# Fitting an antibody Fv to Mediator subunit 20

This site asks a binder to cover a hydrophobic recess between helix and strand while accommodating the charged side chains and polar loops around it, which are costly to strip of water. The target is Mediator of RNA polymerase II transcription subunit 20 (mdt-20) from Caenorhabditis briggsae.

Target sequence: MGVSWVFEAEQTAKSVERILEGIGAELMGQFQVDVIPYNPATPSTDYATNIVMHHSKCPQSTFSICPKTDFRVSPKAVCDRGFDLILGKLAGGLVIDNAGKIEINGNEYNIHSDWTVRVGTATQGTTVKGVVVEVEYDPTVIIVQCREMMAEFIKQVFNKYHETQPEIFKITEKPERYSTLDTMWQYLQIAAKLRKKT

Starting Fv: VH: EVQLVQSGAEVKKPGATVKISCKVSGYTFTDYYMNWVQQAPGKGLEWMGYVEPIDGATYYAEKFQGRVTITADTSTDTAYMELSSLRSEDTAVYYCARDRRYFSVWFDPWGQGTTVTVSS VL: DIQMTQSPSSLSASVGDRVTITCKASQSISSYVDWYQQKPGKAPKLLIYAASSLQSGVPSRFSGSGSGTDFTFTISSLQPEDIATYYCQQSFDTPNTFGGGTKVEIK

The two are predicted to dock like this:
């Protein structure tokens, strides 16, 4: 799809939605993202965490990331939903951490046809961990074409400042094509931070 | 080989400030959180807070809120813990401890500890 | 804050004995309990994470079990080098609180 900027909101989900309604956003439906940790099954010293994720806008895809510091060096893949079955059947491989799962559920809005905004509540089990906002600019997958416009949109609509800029937006050396994995990386970073938050 | 090396012992007077360093090697500093733990003489372990070296974000235990400052310098791969308005009950060994950044959380490894003595 | 009640506070046992230490959490924490060994004058060392997973290089005489609120740490056959204080820690929520510790001594 387009380029997304994902951030944690300080406001409640209802407050964020009222802001969107106030600028004429149209409710388009519901969305869901889940972030599911898998740990090594063996007692060995290697403890690579595998994070499996789904986004309701990509219902046929499973996203897998083994996160390092930087997205570019993190092993990652986009698979079909058959990958979920393979994970469940791997002998001696990976064990799901259901208690560590973060689910983000909420509503999707459209603004002037070019903008899609998703507002969701993040939960771990029954515990609310925070509010997550995804701002998507639909017309392009080239970051440099929309980066400044997206920053201005977020500042004007949410009164946010640039200091929360996603890692992928700091690329200065070449044109980068944005993919859904870049969106999922942003959700992963937010979810990991929310997991440690009270 | 992963190592967390802390600065040396400190002797301070009440009301002073101490700043302890924890230099890391053998891993990518920004891939993990850095925690600080206090252990008063003959007492158990007490968590003080952490820093995320990648962006400098922090979280402090309520007991230490307002007196502790935890920082990370990614240019030198060094974390710092600064404790102000020292009291005699702050006499303790202070440890840095590495924590996993993504979901599964446990402290491994720990620094060797830094003894801080607060006496008049 | 989640409180971790660790017992006993100390124990004394003979070489070869089975030693059991318990931690009780003030609320359900799933399996987010870790166990540390601290030898006198040394930094703590991780032995067990996620309630039951043995860290690399840790002898198999150490084990952990439990889920929810009640957790158990066991040394199946106590050795002289196991003289230490043992701590549980919950990693379910911040602040990641420690148990009060259990000092293990040899008779």
């Amino acid at each position: 799809m387009g380029v997304s900027w994902v951030f944690e909101a300080e406001q409640t989900a209802k407050s964020v939605e009222r802001i969107l309604e106030g600028i004429g956003a149209e409710l388009m439906g519901q969305f869901q993202v889940d972030v599911i940790p898998y740990n090594p099954a063996t007692p060995s010293t290697d403890y690579a965490t595998n994070i499996v994720m789904h986004h309701s806008k990509c219902p046929q895809s499973t996203f897998s990331i083994c996160p390092k510091t930087d997205f570019r060096v993190s092993p990652k893949a986009v698979c079909d939903r058959g990958f979920d079955l393979i994970l469940g059947k791997l002998a001696g491989g990976l064990v799901i951490d259901n208690a560590g799962k973060i689910e983000i559920n909420g509503n999707e809005y459209n603004i002037h046809s070019d903008w899609t905004v998703r507002v969701g509540t993040a939960t771990q089990g029954t515990t609310v961990k925070g509010v997550v906002v995804e701002v998507e600019y639909d017309p392009t997958v080239i970051i440099v074409q929309c980066r400044e416009m997206m920053a201005e949109f977020i500042k004007q609509v949410f009164n946010k400042y640039h200091e929360t800029q996603p890692e992928i937006f700091k690329i200065t050396e070449k044109p980068e094509r944005y993919s859904t994995l870049d969106t999922m990386w942003q959700y992963l970073q937010i979810a990991a931070k929310l997991r440690k938050k009270t | 080989e992963v190592q967390l090396v802390q600065s040396g012992a400190e002797v301070k007077k009440p009301g002073a400030t101490v700043k302890i360093s924890c230099k890391v090697s053998g891993y990518t500093f920004t891939d993990y959180y850095m925690n600080w733990v206090q252990q008063a003489p003959g007492k158990g372990l007490e968590w003080m807070g952490y820093v995320e070296p990648i962006d400098g974000a922090t979280y402090y235990a309520e007991k230490f809120q307002g007196r502790v400052t935890i920082t990370a310098d990614t240019s030198t791969d060094t974390a710092y813990m600064e404790l102000s308005s020292l009291r005699s009950e702050d006499t303790a060994v202070y440890y840095c401890a590495r924590d996993r950044r993504y979901f599964s959380v446990w402290f491994d490894p720990w620094g060797q500890g830094t003894t801080v003595t607060v006496s008049s | 804050d989640i409180q971790m009640t660790q017992s006993p506070s100390s124990l004394s046992a003979s070489v070869g004995d089975r030693v059991t230490i318990t931690c009780k959490a003030s609320q359900s924490i799933s399996s987010y309990v870790d166990w540390y060994q601290q030898k006198p004058g040394k930094a703590p060392k991780l032995l067990i994470y996620a309630a039951s997973s043995l860290q690399s290089g840790v002898p198999s005489r150490f084990s952990g079990s439990g889920s929810g609120t009640d957790f158990t740490f066991t040394i199946s056959s106590l050795q002289p080098e196991d003289i230490a204080t043992y701590y549980c820690q919950q990693s379910f929520d911040t602040p990641n609180t420690f148990g009060g510790g259990t000092k293990v001594e040899i008779k």

Numbering runs sequentially along each chain, without an antibody numbering scheme. All structures are predicted, and every verdict on binding is computed from them rather than measured. Each step mutates the baseline, the best design so far.

## The CDR-H3 tip and the recess

Step 1 is heavy-chain Y102L/F103I. Tyr102 lies against target Pro67, Leu188, Gln189 and Ala192 and hydrogen-bonds to Gln189. Phe103 sits in the recess formed by target Val35, Pro37, Ile51, Ala191, Ala192 and Arg195.

The variant comes out far behind in the prediction, with no reliable placement on the target. Shrinking both rings probably removes too much packing, though neither mutation can be blamed alone.

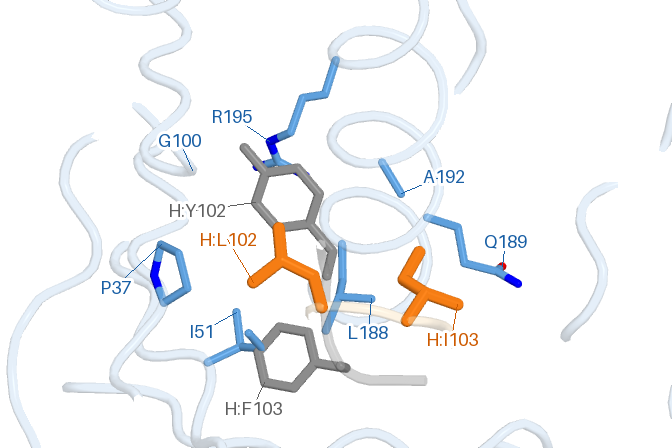
Heavy-chain Y102L/F103I, with the old binder laid onto the new pose, old side chains in gray, new ones in orange, and target residues including Pro37, Leu188 and Gln189 in blue. Here and below, any dashes link polar atoms that lie close in one sampled model; some don't hold up in repeat predictions, and the text doesn't count them.

Step 2 combines heavy-chain F103W/V105Q with light-chain Y32G. Phe103 occupies the recess, Val105 grazes target Lys196, and light-chain Tyr32 covers target Asp97 and Ala99, hydrogen-bonding to Asp97 and the Gly100 backbone.

This set comes out far ahead in the prediction and becomes the baseline. Trp103 keeps the old contacts, adds target Leu188 and Gly100, and hydrogen-bonds to the Gly100 backbone. Gln105 rests on target Lys196, while Gly32 only skims Ala99. The indole may take over the backbone partner that the tyrosine releases, but the gain belongs to the three mutations together.

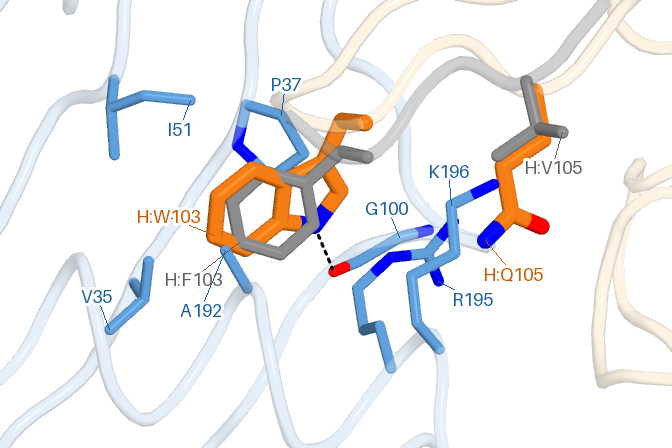
Heavy-chain F103W/V105Q with target Val35, Pro37, Ile51, Gly100, Arg195 and Lys196.

## CDR-H2 beside target Lys196

Step 3, heavy-chain Y50T, replaces a tyrosine that leans on target Lys196 and hydrogen-bonds to its backbone. The prediction is about level, so the baseline stays. Thr50 has no lasting target contact, but heavy-chain Tyr32 picks up target Tyr47, which may compensate.

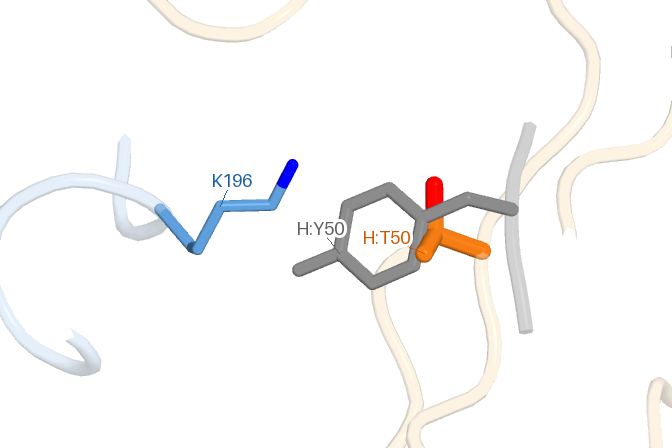
Heavy-chain Y50T beside target Lys196.

In step 4, heavy-chain Y50S exchanges the same Lys196-facing ring for serine. Again the variant roughly ties and is not kept. Ser50 also lacks a steady contact, suggesting that the tyrosine's contribution is small or easily replaced.

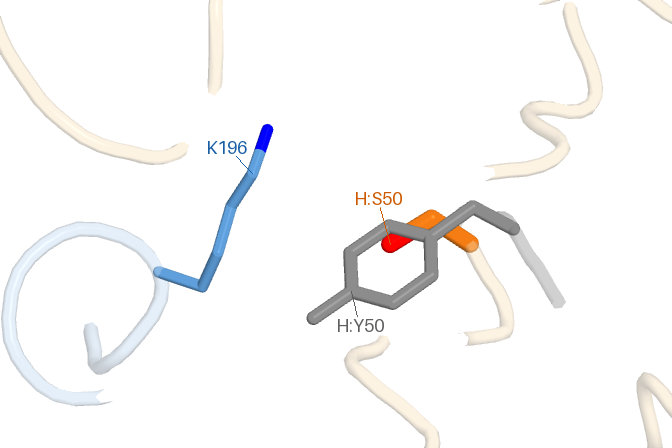
Heavy-chain Y50S beside target Lys196.

Step 5, heavy-chain Y50W, puts an indole where the tyrosine meets target Lys196. It comes out ahead in the prediction and is carried forward. Trp50 makes the same packing and backbone hydrogen bond, and heavy-chain Tyr59 now reaches target Lys197. The broader ring plausibly covers this stretch more fully.

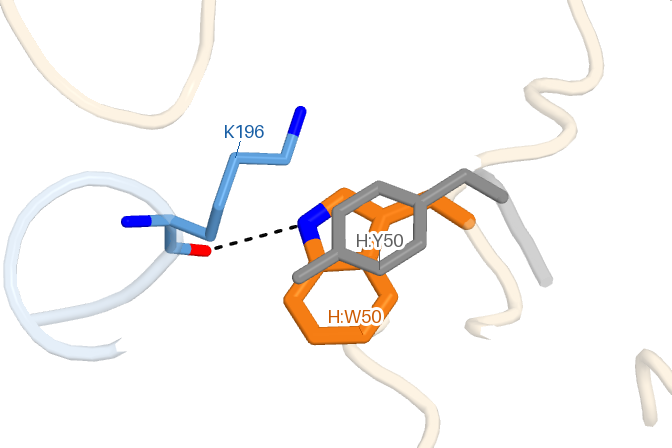
Heavy-chain Y50W beside target Lys196.

## The target's basic C-terminal stretch

Step 6 is heavy-chain Q105D. In the current baseline, Gln105 hydrogen-bonds to target Arg195. The prediction hardly moves, and glutamine stays. Asp105 forms salt bridges to target Arg195 and Lys196, but the cost of desolvating the charges may cancel their attraction.

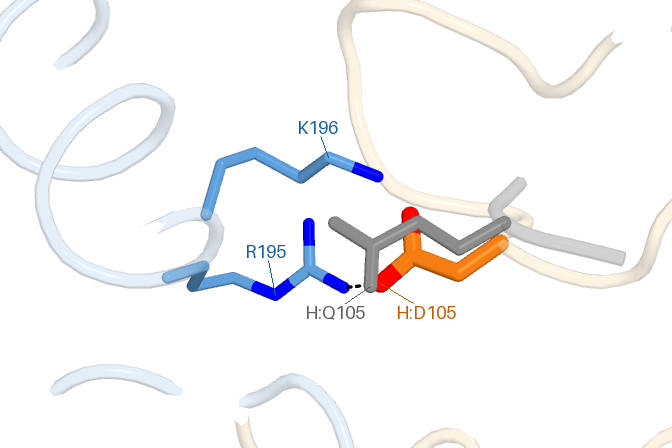
Heavy-chain Q105D with target Arg195 and Lys196.

Step 7, heavy-chain Q105E, replaces that amide partner of target Arg195 with an acid of similar size. This too finishes level and is set aside. Glu105 pairs with Arg195, so charge alone seems to add little at this position.

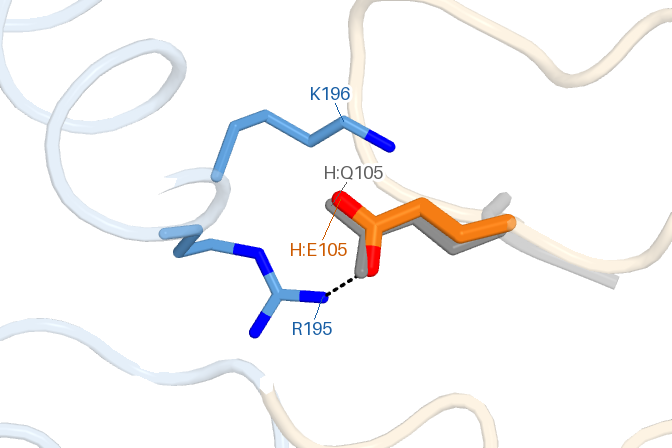
Heavy-chain Q105E with target Arg195 and Lys196.

Step 8 is heavy-chain W50V/E52D/Y59E. Trp50 contacts target Lys196, Glu52 forms a salt bridge to target Lys193, and Tyr59 lies against target Lys197.

The variant is neither ahead nor behind, leaving the baseline in place. Val50 loses contact, Asp52 preserves the bridge, and Glu59 stays on Lys197 while hydrogen-bonding to target Thr198. Those new bonds may offset the missing indole.

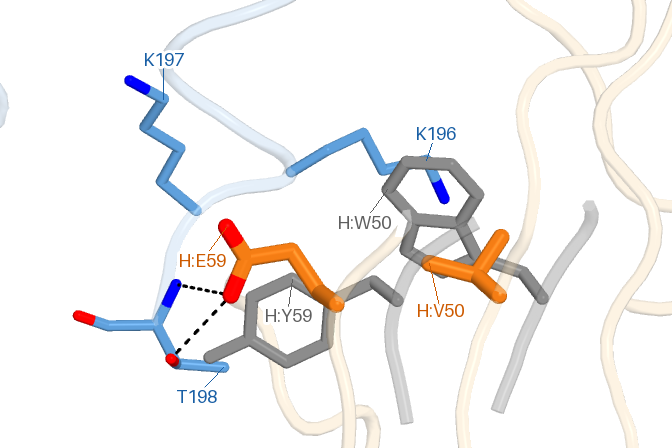
Heavy-chain W50V/Y59E with target Lys196, Lys197 and Thr198.

## The flanks of CDR-H3

Step 9 joins heavy-chain I54R/R101P to light-chain N96W. Ile54 and Asn96 have no steady target partner here, and Arg101 only brushes target Thr69, Gln189 and Ala192.

The prediction is essentially unchanged, and nothing is kept. All three new residues make only glancing contacts. Hydrogen bonds gained at target Asn39 and Asp46 perhaps balance the salt bridges lost at Lys193.

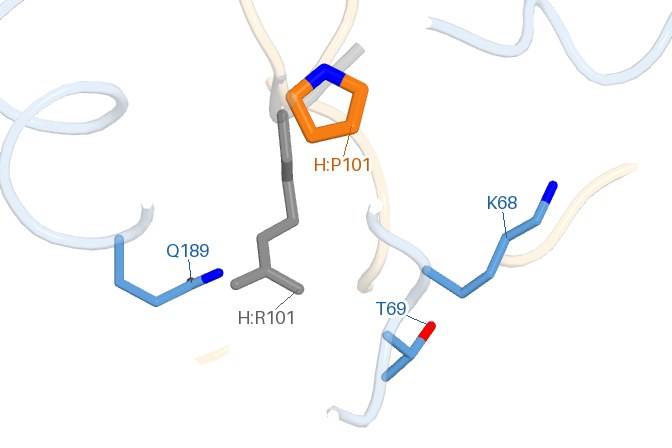
Heavy-chain R101P with target Lys68, Thr69 and Gln189.

Step 10 is heavy-chain Y59E/R101Q with light-chain N96I. Tyr59 rests on target Lys197, Arg101 has its glancing contacts, and Asn96 has none that persist.

The combination comes out behind in the prediction and is dropped. Glu59 hydrogen-bonds to target Thr198, Gln101 meets target Pro40, Pro43 and Thr49, and Ile96 finds no partner. Meanwhile heavy-chain Tyr102 loses its packing and hydrogen bond with target Gln189, which may outweigh the additions.

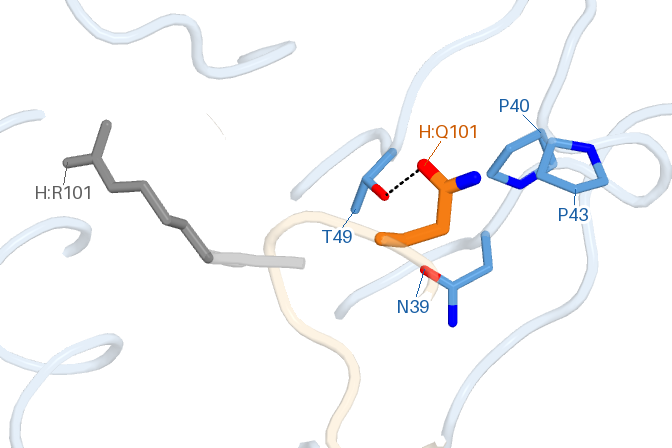
Heavy-chain R101Q, with the old binder laid onto the new pose, near target Asn39, Pro40, Pro43 and Thr49.

Step 11 is heavy-chain Y33D/Q105Y with light-chain N96F. Tyr33 leans on target Lys196, Gln105 hydrogen-bonds to target Arg195, and Asn96 remains unengaged.

The prediction puts this variant ahead, making it the baseline. Asp33 forms a salt bridge to Lys196, and Tyr105 lies against Arg195 and Lys196. An acid for the lysine's charged tip and a ring for the aliphatic stems plausibly complement each other. Phe96 has no steady target contact, and no mutation's share is isolated.

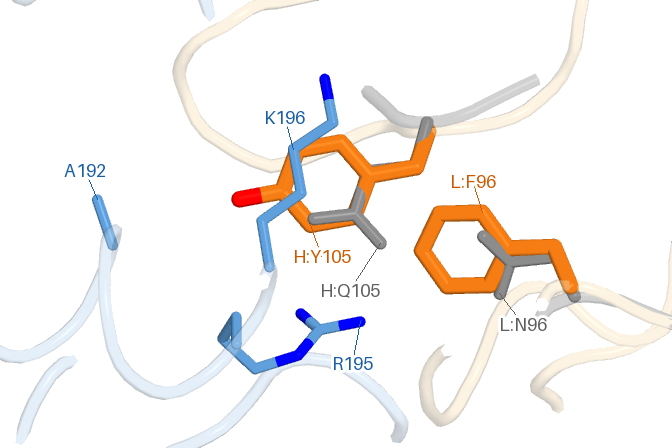
Heavy-chain Q105Y and light-chain N96F with target Ala192, Arg195 and Lys196.

## The recess and its rim

Step 12, heavy-chain W103L, replaces the indole that spans the recess and bonds to the target Gly100 backbone. The result is about even, so tryptophan stays. Leu103 still touches target Val35, Pro37, Ala191 and Arg195, and its backbone hydrogen-bonds to Arg195. In this background a smaller hydrophobe apparently suffices, which cautions against crediting step 2 to tryptophan alone.

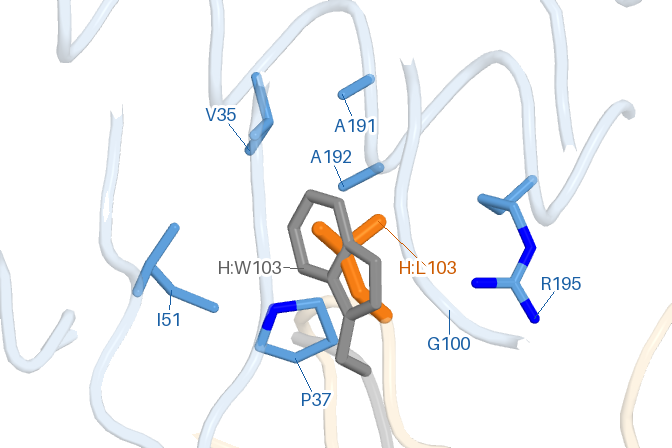
Heavy-chain W103L with target Val35, Pro37, Ile51, Gly100, Ala191 and Arg195.

Step 13 combines heavy-chain R100Y with light-chain G32W/Q55I. Arg100 lies on target Tyr47, hydrogen-bonds to that residue's backbone, and uses its own backbone to bond to target Lys196. Gly32 and Gln55 only skim target Ala99 and Pro43, respectively.

The variant probably falls behind in the prediction and is not adopted. Tyr100 bonds to the target Pro67 backbone, Trp32 engages target Asn39 and Asp97, and Ile55 meets target Tyr47. The Fv shifts, and heavy-chain Tyr102 leaves target Leu188, so the new rings may be unseating the loop tip.

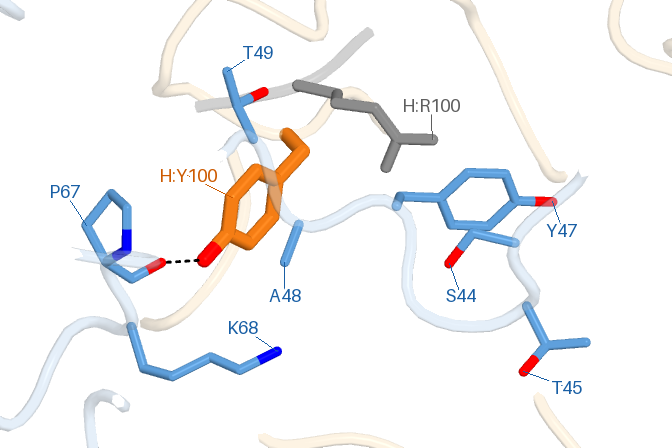
Heavy-chain R100Y with target Thr45, Tyr47, Thr49 and Pro67.

Step 14 is heavy-chain D55Q/R98Q with light-chain S30Y. Asp55 has no stable target contact, Arg98 hydrogen-bonds to the target Thr45 backbone, and Ser30 sits against target Ala99.

This one lands far behind in the prediction, and the baseline stands. The model cannot place the Fv with confidence, so contacts do not explain the loss or single out a mutation.

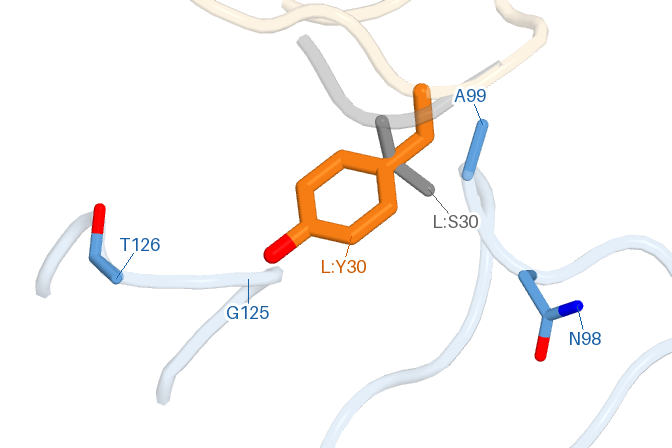
Light-chain S30Y with target Asn98, Ala99, Gly125 and Thr126.

## The whole interface

The best design is the baseline from step 11, far ahead of the start in the prediction and with a confidently modelled interface. It carries heavy-chain Y33D/Y50W/F103W/V105Y and light-chain Y32G/N96F.

Final Fv: VH: EVQLVQSGAEVKKPGATVKISCKVSGYTFTDYDMNWVQQAPGKGLEWMGWVEPIDGATYYAEKFQGRVTITADTSTDTAYMELSSLRSEDTAVYYCARDRRYWSYWFDPWGQGTTVTVSS VL: DIQMTQSPSSLSASVGDRVTITCKASQSISSGVDWYQQKPGKAPKLLIYAASSLQSGVPSRFSGSGSGTDFTFTISSLQPEDIATYYCQQSFDTPFTFGGGTKVEIK

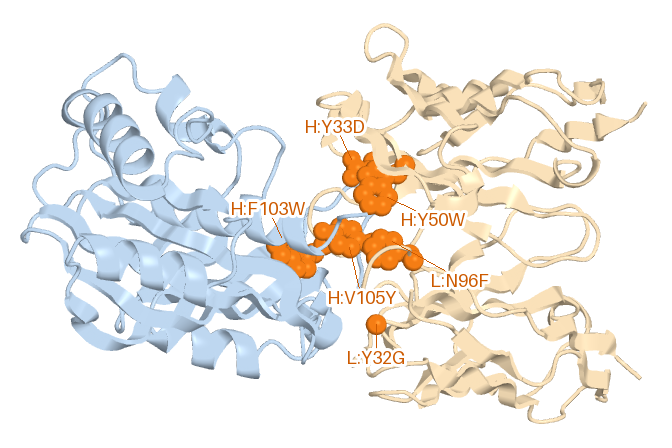
The final complex, with the target in pale blue, the binder in pale orange, and side chains that differ from the start as orange spheres.

The predictions favor a hydrophobic CDR-H3 tip, with heavy-chain Tyr102 seated on target Leu188 and Gln189, and tryptophan or leucine at heavy-chain 103 in the recess. Both were favored with glycine at light-chain 32.

Around target Arg195 and Lys196, they favor rings together with acids: heavy-chain Trp50 and Tyr105 for packing, and heavy-chain Asp33 and Asp99 for the lysine's charge. An acid at heavy-chain 105 brings no predicted gain over glutamine. At the rim, the favored design retains heavy-chain Arg98 and Arg100 on the target's Thr45–Tyr47 loop, and light-chain Asp93 on target Lys129.

The cautions all come from combined mutations. The predictions argue against shrinking heavy-chain 102 and 103 together, against heavy-chain D55Q/R98Q with light-chain S30Y, and against adding rim contacts that come at the price of loosening Tyr102 from the target helix.